Changing a nanobody against Aspergillus terreus profilin, one variant at a time

The target is profilin from the fungus Aspergillus terreus, a member of a family of small proteins best known for binding actin. The sequence used here may be one domain of it.

Target sequence: MGAHSAVWQAAIASHDLSGVEASSAGFTLSPQELSGIAAVYQDPTSGFTNGLTIGGEKFVAIKADDRSIYGKKGKEGIVVVKAKSCVMIAHHGESVQTTNAATVVENLVDYINKYS

The binder is a nanobody, a single antibody domain that reaches its target mainly through three loops. Its residues are numbered sequentially along the chain shown, not by an antibody scheme.

Starting nanobody: QVQLQESGGGLVQAGGSLRLSCAASGRTDSVNAMGWFRQAPGKEREFVATIILEVGIAYYTDSVKGRFTISRDNAKNTVYLQMNSLKPDDTAVYYCAATEGFYRPYSKQELYAYWGQGTQVTVSS

Predicted starting complex, target first:
């Protein structure tokens, strides 16, 4: 399972987190969830203290800086990376380590920045 | 070089469904996204849907949202277009397309370096 796909679901949101540009099937992010991501970029302490809700599930931040937010819910995790022109949000399943999902998303964001 | 082969086109009554397949061969590990365009008689080729292969993020033209679903099977180097609730206006030749780049939006046909030969979809009323 993990060897075949690093992420279960993913989306691209606008850089200001005002909306979702595109997503994988079945992955829905509410305006409140996008605002929660924006709040963590504004103040990373809130991610460590209050966590993030993504796709209706709550994750505890384990990394949060001006570019990247990694969060955990048991063996599941989320990876959020801010590109120059957008934000990529990914959710990985139990058979994938967060570091592997983060490598995929970080590389895709670098690729987005190269082509933007 | 990447070769694309469509299949699954045909004749179907309005309200029906079809599933198109596009198999990629050659240097497929360089391909970032694959998708579908269509061309009705007397019209310009228009964007339908594209999927970013590594993460499954999909883009759709507005007229097919909720009716068409693009998906991929990376192990088979294949993308699919599930077309439900078909309308006569969906009648067209459907072309598979692939790109090595990361573009936003994916809707412009000049961004795609590789193209299939097309498969006919005809929706009768």
């Amino acid at each position: 399972m993990g060897a075949h796909s690093a992420v279960w679901q993913a989306a691209i949101a606008s850089h200001d987190l005002s909306g979702v540009e595109a997503s994988s099937a079945g992955f829905t992010l509410s305006p409140q969830e996008l605002s929660g991501i924006a709040a963590v970029y504004q103040d990373p302490t809130s991610g460590f203290t209050n966590g993030l809700t993504i796709g209706g599930e709550k994750f505890v931040a384990i990394k949060a800086d001006d570019r990247s937010i990694y969060g955990k819910k048991g063996k599941e995790g989320i990876v959020v990376v801010k590109a120059k022109s957008c934000v990529m949000i990914a959710h990985h399943g139990e058979s994938v380590q967060t570091t592997n999902a983060a490598t995929v998303v970080e590389n895709l964001v670098d690729y987005i920045n190269k082509y933007s | 070089q990447v070769q694309l082969q469509e299949s699954g086109g045909g004749l179907v009554q309005a309200g029906g469904s079809l599933r198109l397949s596009c198999a990629a061969s050659g240097r497929t590990d360089s391909v970032n996204a694959m998708g579908w365009f269509r061309q009705a008689p007397g019209k310009e080729r228009e964007f339908v849907a594209t999927i970013i292969l590594e993460v499954g993020i999909a883009y759709y033209t507005d007229s097919v949202k909720g009716r068409f679903t693009i998906s991929r099977d990376n192990a088979k180097n294949t993308v699919y277009l599930q077309m439900n609730s078909l309308k006569p206006d969906d009648t067209a030749v459907y072309y598979c397309a692939a790109t090595e780049g990361f573009y936003r939006p994916y809707s412009k046909q000049e961004l795609y370096a590789y193209w299939g030969q097309g498969t006919q979809v005809t929706v009768s009323s």

The site on profilin combines a helical face (Val104, Leu108, Tyr111, Ile112, Tyr115) with neighboring strands (Trp8 to Ile12, Glu21 to Ser23, Met88) and short loops (Ser24, Ala25, Ser85, Cys86). Much of it is greasy, with Glu21 as a negative charge among the strands. In the starting model, the nanobody's second loop lay along the strands, while its third loop reached the helices and Glu21. Structures and outcomes alike were computed, never measured in a lab.

Each variant was compared with the template, meaning the best design so far, and replaced it only if it ranked better. The starting nanobody was the first template.

The first variant carried Y59A, in the second loop. It ranked far worse than the template in silico. Tyr59 had hydrogen-bonded to the target's Glu21 and packed against Glu21 and Ala22, whereas Ala59 could not be placed with confidence. Alanine has neither a ring nor a hydroxyl, which probably cost the nanobody its hold here. The template stayed as it was.

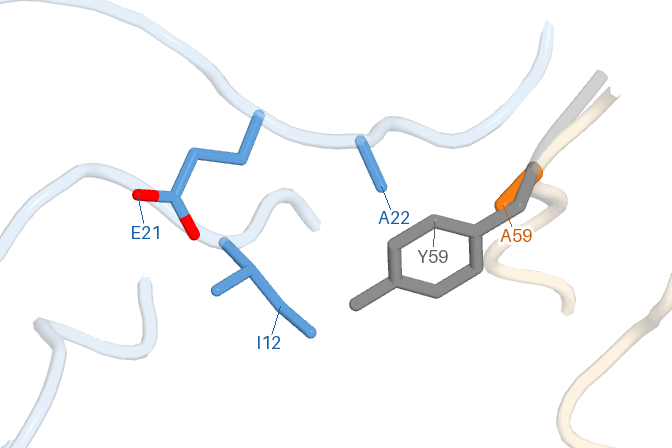
Close-up of Y59A, with the old side chain in gray, the new one in orange and the target's Ile12, Glu21 and Ala22 in blue. Dashes in these pictures mark polar contacts in a single prediction; only those that persist from model to model count as bonds in the text.

Next came V55H + F102Y, one mutation in the second loop and one in the third. Computed binding went down sharply, and the template was kept. Val55 had packed on the target's Val7, Ala10 and Leu108, and Phe102 on Ile12, Met88, Leu108, Tyr111 and Ile112. Neither replacement was confidently placed. Both mutations bring polarity to greasy surroundings, a likely handicap, but the pair cannot show which did more harm.

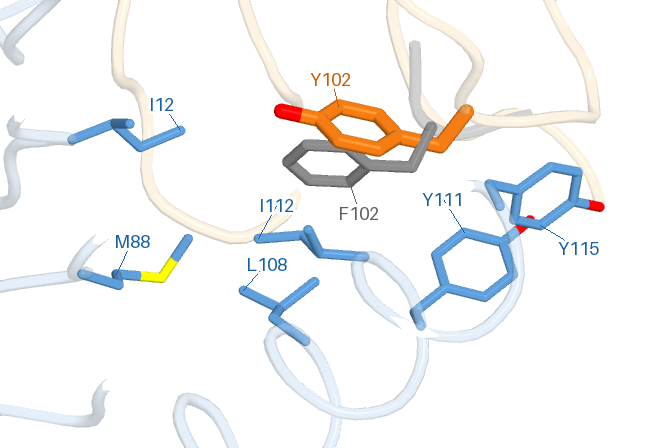
Close-up of F102Y laid onto the earlier design's pose, with the target's Ile12, Met88, Leu108, Tyr111, Ile112 and Tyr115.

The following variant joined E54I in the second loop to R104H in the third. It outperformed the template in silico and became the new one. Ile54 still packed on the target's Val104, now with a greasy side chain instead of a charged one. Arg104 had formed a salt bridge with Glu21; His104 hydrogen-bonded to Glu21 and Ser85, packed on Ser85, Cys86 and Ile112, and made a backbone hydrogen bond to Ser116. Nearby, Tyr59 lost its contacts with Glu21 but kept Ala22, and Tyr103 gained packing on Tyr111. The broader contacts of His104 may have helped, though the two mutations were not separated.

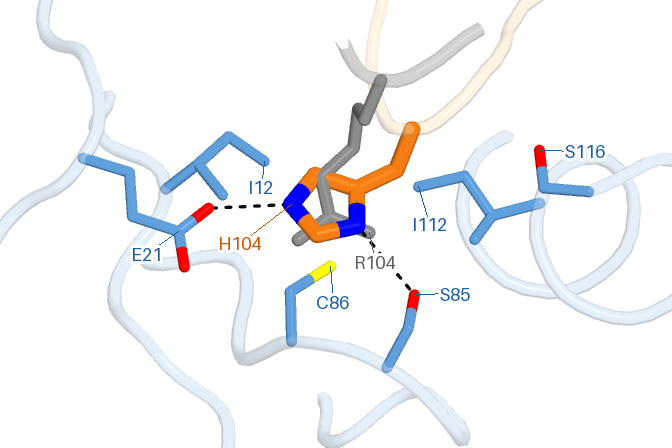
Close-up of R104H, with the target's Ile12, Glu21, Ser85, Cys86, Ile112 and Ser116.

V31T + H104L was tried on this new template. The variant scored far below it and was dropped. Val31, in the first loop, had no steady contact with the target, while His104 held the polar and packing contacts just described. Neither new residue was placed with confidence. A leucine side chain cannot hydrogen-bond to Glu21 or Ser85, which may explain much of the loss, although V31T was never tested apart.

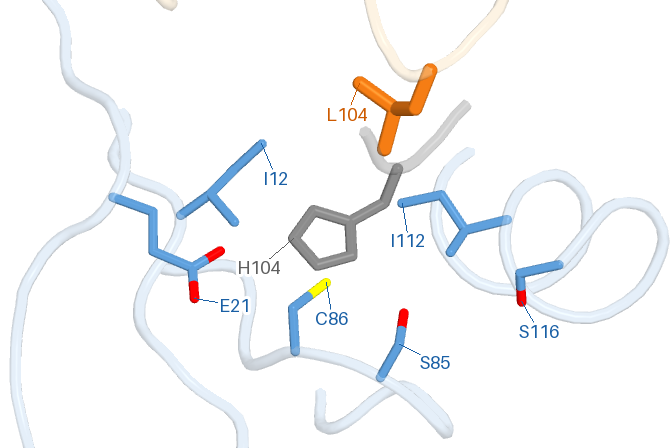
Close-up of H104L, with the target's Ile12, Glu21, Ser85, Cys86, Ile112 and Ser116.

Y59F, a mutation that removes only a hydroxyl, was made alone. The variant ranked worse than the template, which remained in place. Tyr59 now packed only on the target's Ala22; Phe59 did the same and added Ile12. Greasy contact therefore does not account for the drop. The missing hydroxyl is the obvious suspect, yet the template's model showed no steady hydrogen bond from it.

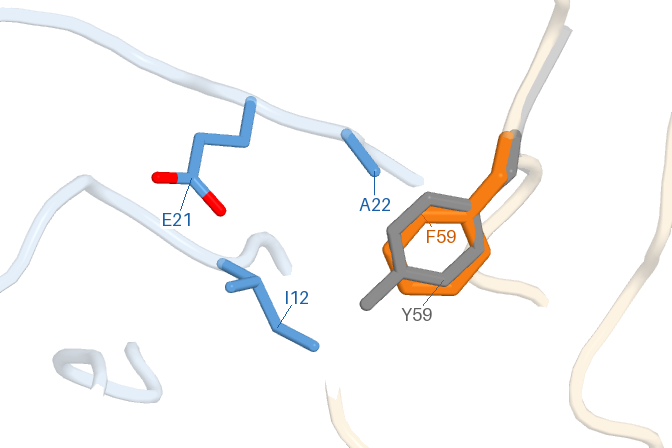
Close-up of Y59F, with the target's Ile12, Glu21 and Ala22.

P105R was the next single mutation, in the third loop beside His104. Computed binding went up, and the variant became the template. Pro105 had made no steady contact with profilin, whereas Arg105 formed a salt bridge with Glu21. His104 gave up its packing on Ile112 and its backbone bond to Ser116, but kept Glu21 and Ser85. Opposite charges attract, so the new salt bridge is the likeliest source of the predicted gain.

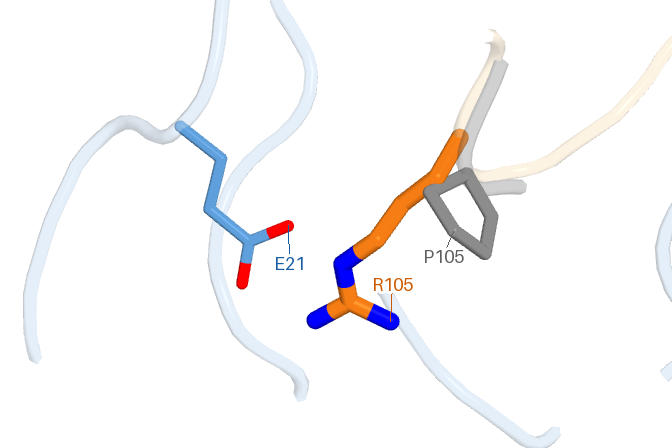
Close-up of P105R, with the target's Glu21.

Y59D + R105K then changed two residues on the Glu21 side of the site. In silico the variant underperformed by a wide margin, leaving the template unchanged. Lys105 preserved the salt bridge with Glu21, and Asp59 still packed on Ala22, so the listed contacts hardly differ. One possible reason is that Asp59 set a negative charge near the negative Glu21, but the pair leaves the cause open.

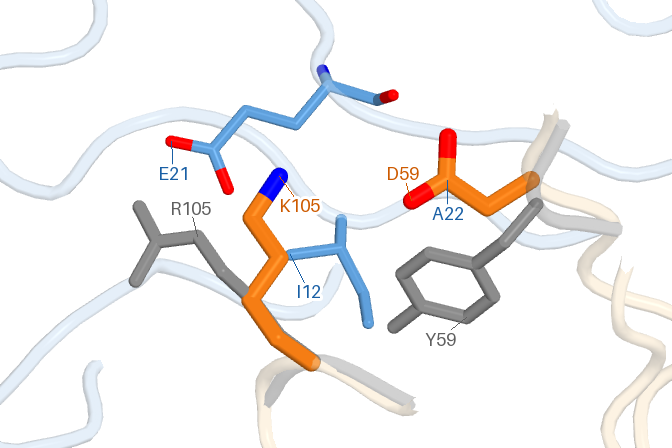
Close-up of Y59D and R105K, with the target's Ile12, Glu21 and Ala22.

Four mutations arrived together in I52V + I54L + Y106F + Q109E, two in the second loop and two in the third. The variant ranked higher than the template and took its place. Residues 52, 106 and 109 had no steady contact with the target before or after. Ile54 had packed on His4 and Val104, while Leu54 only grazed Trp8 and Val104. These contacts do not explain the gain, and no single mutation can be given credit for it.

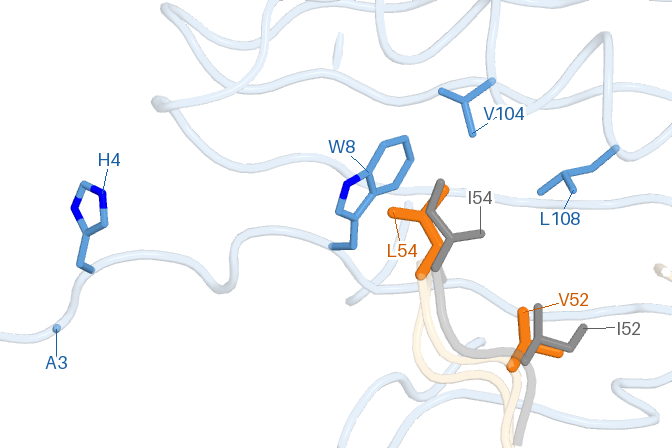
Close-up of I54L and I52V, with the target's Ala3, His4, Trp8, Val104 and Leu108.

G101A added a single methyl group to the third loop. The variant ranked far below the template and was not carried forward. Gly101 had only brushed the target's Tyr111. Ala101 packed on that residue, while the nanobody's Tyr103 lost its own packing there. The extra bulk may have displaced a more useful aromatic neighbor.

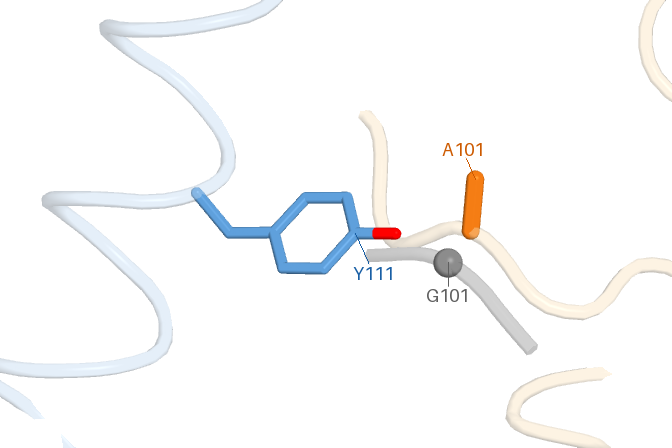
Close-up of G101A, with the target's Tyr111.

F102S replaced a large aromatic side chain with a small polar one. Computed binding fell heavily, and the template stood. Phe102 had packed on the target's Met88, Leu108, Tyr111 and Ile112, but Ser102 had no confident position. Serine is too small and too polar to fill such a greasy spot well, a plausible reason for the loss.

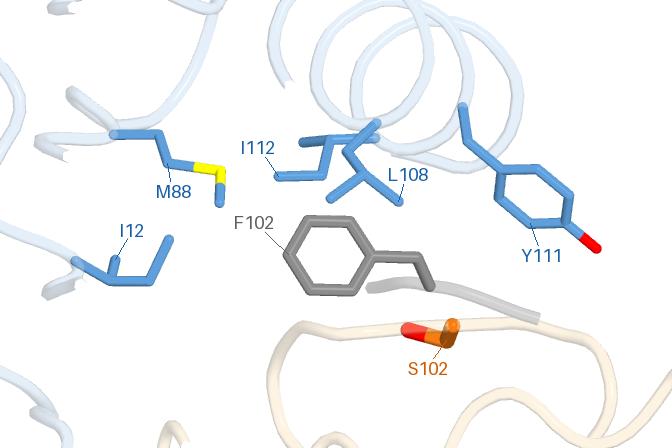
Close-up of F102S laid onto the earlier design's pose, with the target's Ile12, Met88, Leu108, Tyr111 and Ile112.

A58T + H104R paired a second-loop mutation with one in the third loop. The variant scored below the template and was set aside. Thr58 kept the backbone pairing with the target's Ser23 and added a side-chain hydrogen bond to that residue's backbone. Arg104 formed a salt bridge with Glu21, hydrogen-bonded to the backbone of Ser85, and still packed on Ser85 and Cys86. On paper the contacts look richer, so they do not explain the decline.

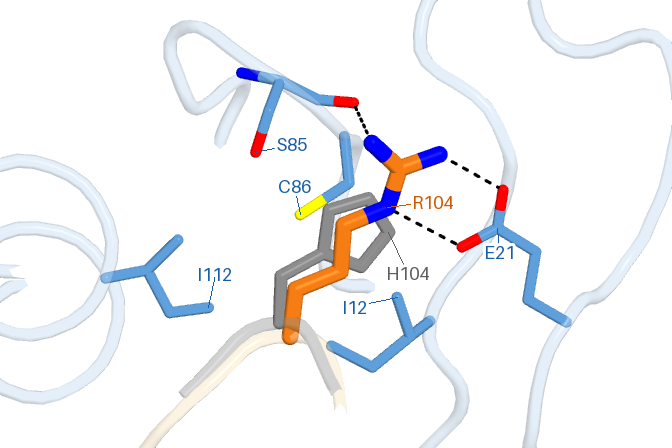
Close-up of H104R, with the target's Ile12, Glu21, Ser85, Cys86 and Ile112.

F102I + Y103W altered two neighboring aromatic residues. The outcome was a much lower rank than the template, which was retained. Ile102 packed on the target's Leu108 and Tyr111 but lost Met88 and Ile112. Trp103 kept Tyr115 and lost Tyr111. Isoleucine is greasy but smaller than phenylalanine and has no ring, so it may have filled the site less well; the share due to Y103W is unknown.

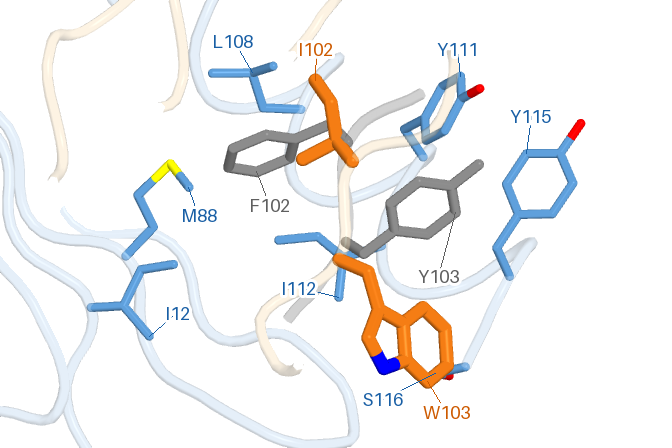
Close-up of F102I and Y103W, with the target's Ile12, Met88, Leu108, Tyr111, Ile112, Tyr115 and Ser116.

E100M exchanged a charged residue for a greasy one in the third loop. The variant ranked level with the template, which was not replaced. Both Glu100 and Met100 made only slight contact with the target's Tyr111. With so little at stake there, an even result is unsurprising.

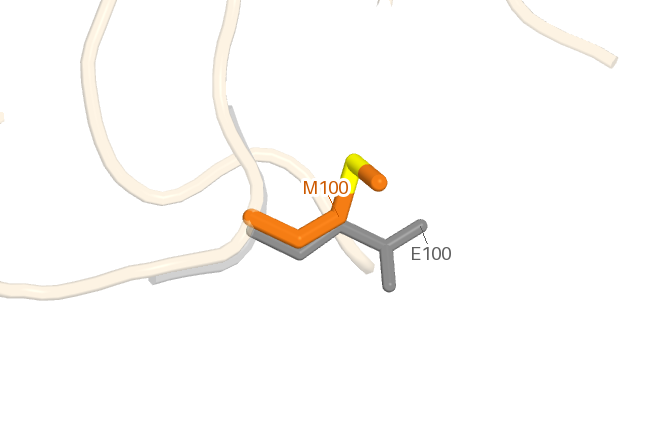
Close-up of E100M, with no target residue close enough to be drawn.

S107D introduced a negative charge farther along the same loop. Again the predicted result was about even, and the template stayed. Neither Ser107 nor Asp107 had a steady contact with profilin, which fits the lack of change.

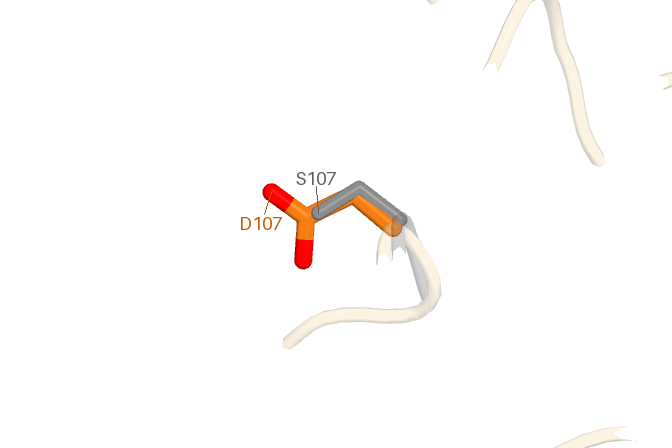
Close-up of S107D, with no target residue close enough to be drawn.

I57F enlarged a greasy side chain in the second loop. The variant performed far worse in silico and was rejected. Ile57 had packed on the target's Ala10, Ala11, Ile12, Ala22 and Ser23. Phe57 kept most of these and gained Met88, but lost Ala22. Around it, Ala58 lost its backbone pairing with Ser23 and Val55 lost Trp8, although Val55 gained a backbone bond to Ser24. The larger ring probably disturbed how the loop sat on the strand.

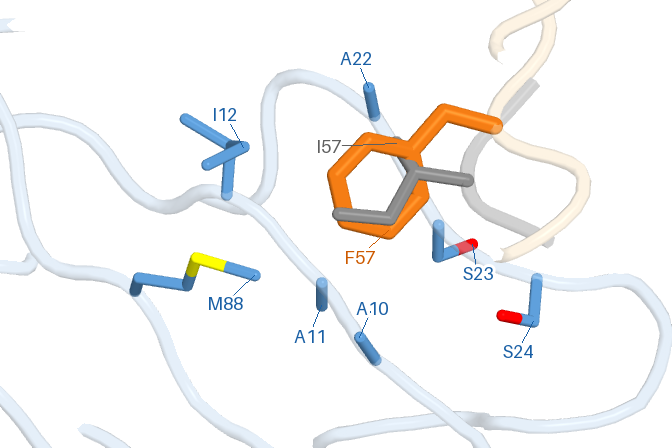
Close-up of I57F, with the target's Ala10, Ala11, Ile12, Ala22, Ser23, Ser24 and Met88.

G56S + Y59M changed two more second-loop positions. Computed binding went down, and the template was kept. Gly56 had lightly touched the target's Ser23, Ser24 and Ala25; Ser56 made a backbone hydrogen bond to Ser24, as did Val55. Met59 packed on Ala22 just as Tyr59 had. The added bonds did not bring a better rank, and the contacts do not show why.

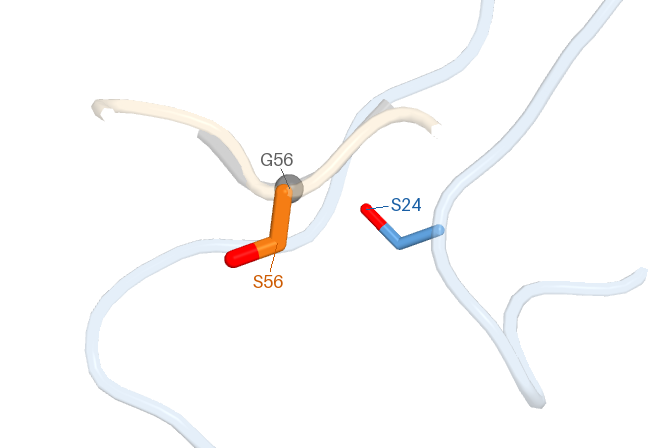
Close-up of G56S, with the target's Ser24.

N32S + L54I + G101S + Y103V spread four mutations over all three loops. The variant ranked lower than the template and was discarded. Ile54 packed on the target's Val104, a firmer contact than Leu54 had made, and residue 32 had no steady contact either way. Ser101 lost the light touch on Tyr111, and Val103 only skimmed Ile112 and Tyr115 where Tyr103 had packed on Tyr111 and Tyr115. Losing an aromatic ring at 103 may have contributed, but the group does not isolate it.

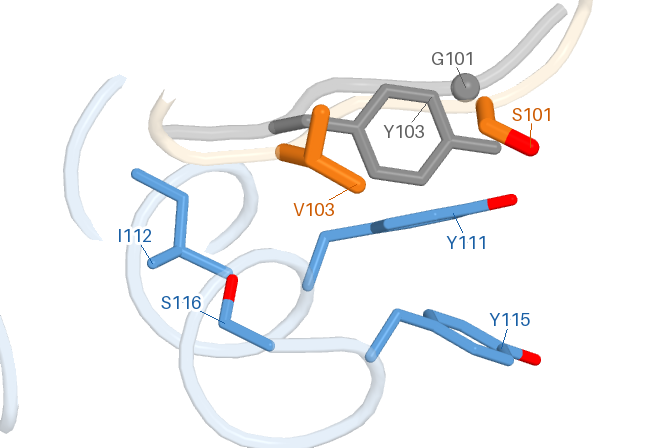
Close-up of Y103V and G101S, with the target's Tyr111, Ile112, Tyr115 and Ser116.

Y59H + G101A combined a second-loop mutation with one in the third loop. The variant fell far short of the template in silico, so the template was unchanged. Tyr59 had packed on the target's Ala22 and Gly101 had brushed Tyr111; neither His59 nor Ala101 was placed with confidence. G101A had already ranked far worse alone, so it may account for much of this loss, leaving the effect of Y59H unclear.

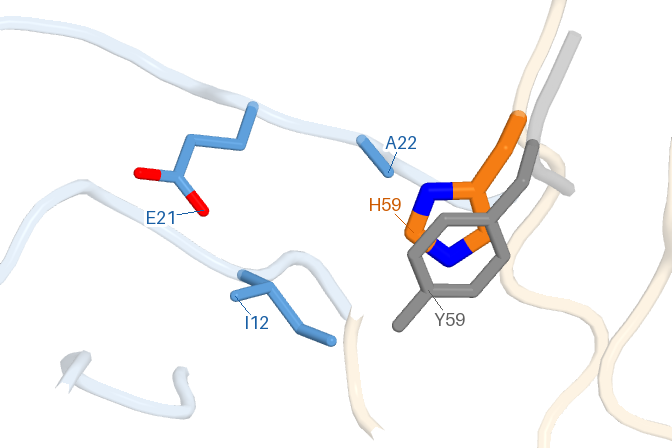
Close-up of Y59H, with the target's Ile12, Glu21 and Ala22.

The best design overall was therefore the template that I52V + I54L + Y106F + Q109E had produced. Relative to the starting nanobody it carries I52V, E54L, R104H, P105R, Y106F and Q109E, and it ranked far better in silico, with a confidently predicted interface.

Final nanobody: QVQLQESGGGLVQAGGSLRLSCAASGRTDSVNAMGWFRQAPGKEREFVATIVLLVGIAYYTDSVKGRFTISRDNAKNTVYLQMNSLKPDDTAVYYCAATEGFYHRFSKEELYAYWGQGTQVTVSS

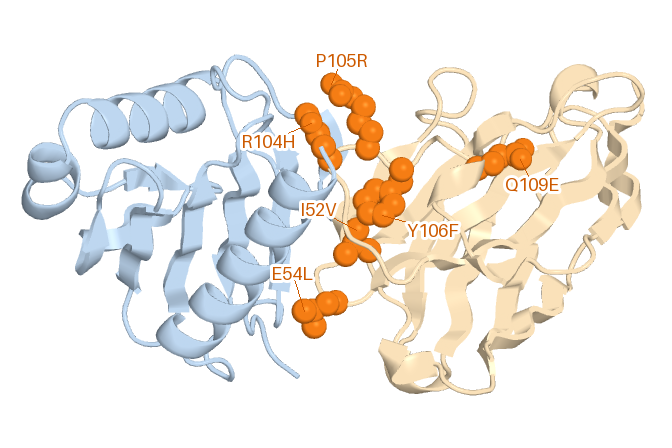
The whole final complex, with profilin in pale blue, the nanobody in pale orange and the side chains that differ from the start as orange spheres.

What does this target want from a binder? The predictions favor a large, greasy aromatic at 102, where phenylalanine meets the helices and Met88; serine alone ranked far worse, and tyrosine and isoleucine did so in company. At 57 they favor isoleucine against the strands over the bulkier phenylalanine. Tyrosine is favored at 59: alanine and phenylalanine each ranked lower alone, as did every paired variant that changed it. Glycine is favored at 101, where even one added methyl group was costly.

Near Glu21, a positive charge at 105 is favored, with arginine supported by a test of its own. Histidine at 104 suits the mix of polar and packing contacts around Glu21, Ser85 and Cys86, but every change there came with another mutation. The same doubt covers Val55 and Tyr103, whose greasy and aromatic contacts look worth keeping, and position 54, where the best side chain is unsettled. The backbone pairing of Ala58 with Ser23 also seems worth protecting. Positions 100 and 107 tolerated the changes tried. Above all, the predictions advise against polar or undersized replacements at 102, extra bulk at 57 or 101, and judging a variant by its list of contacts alone.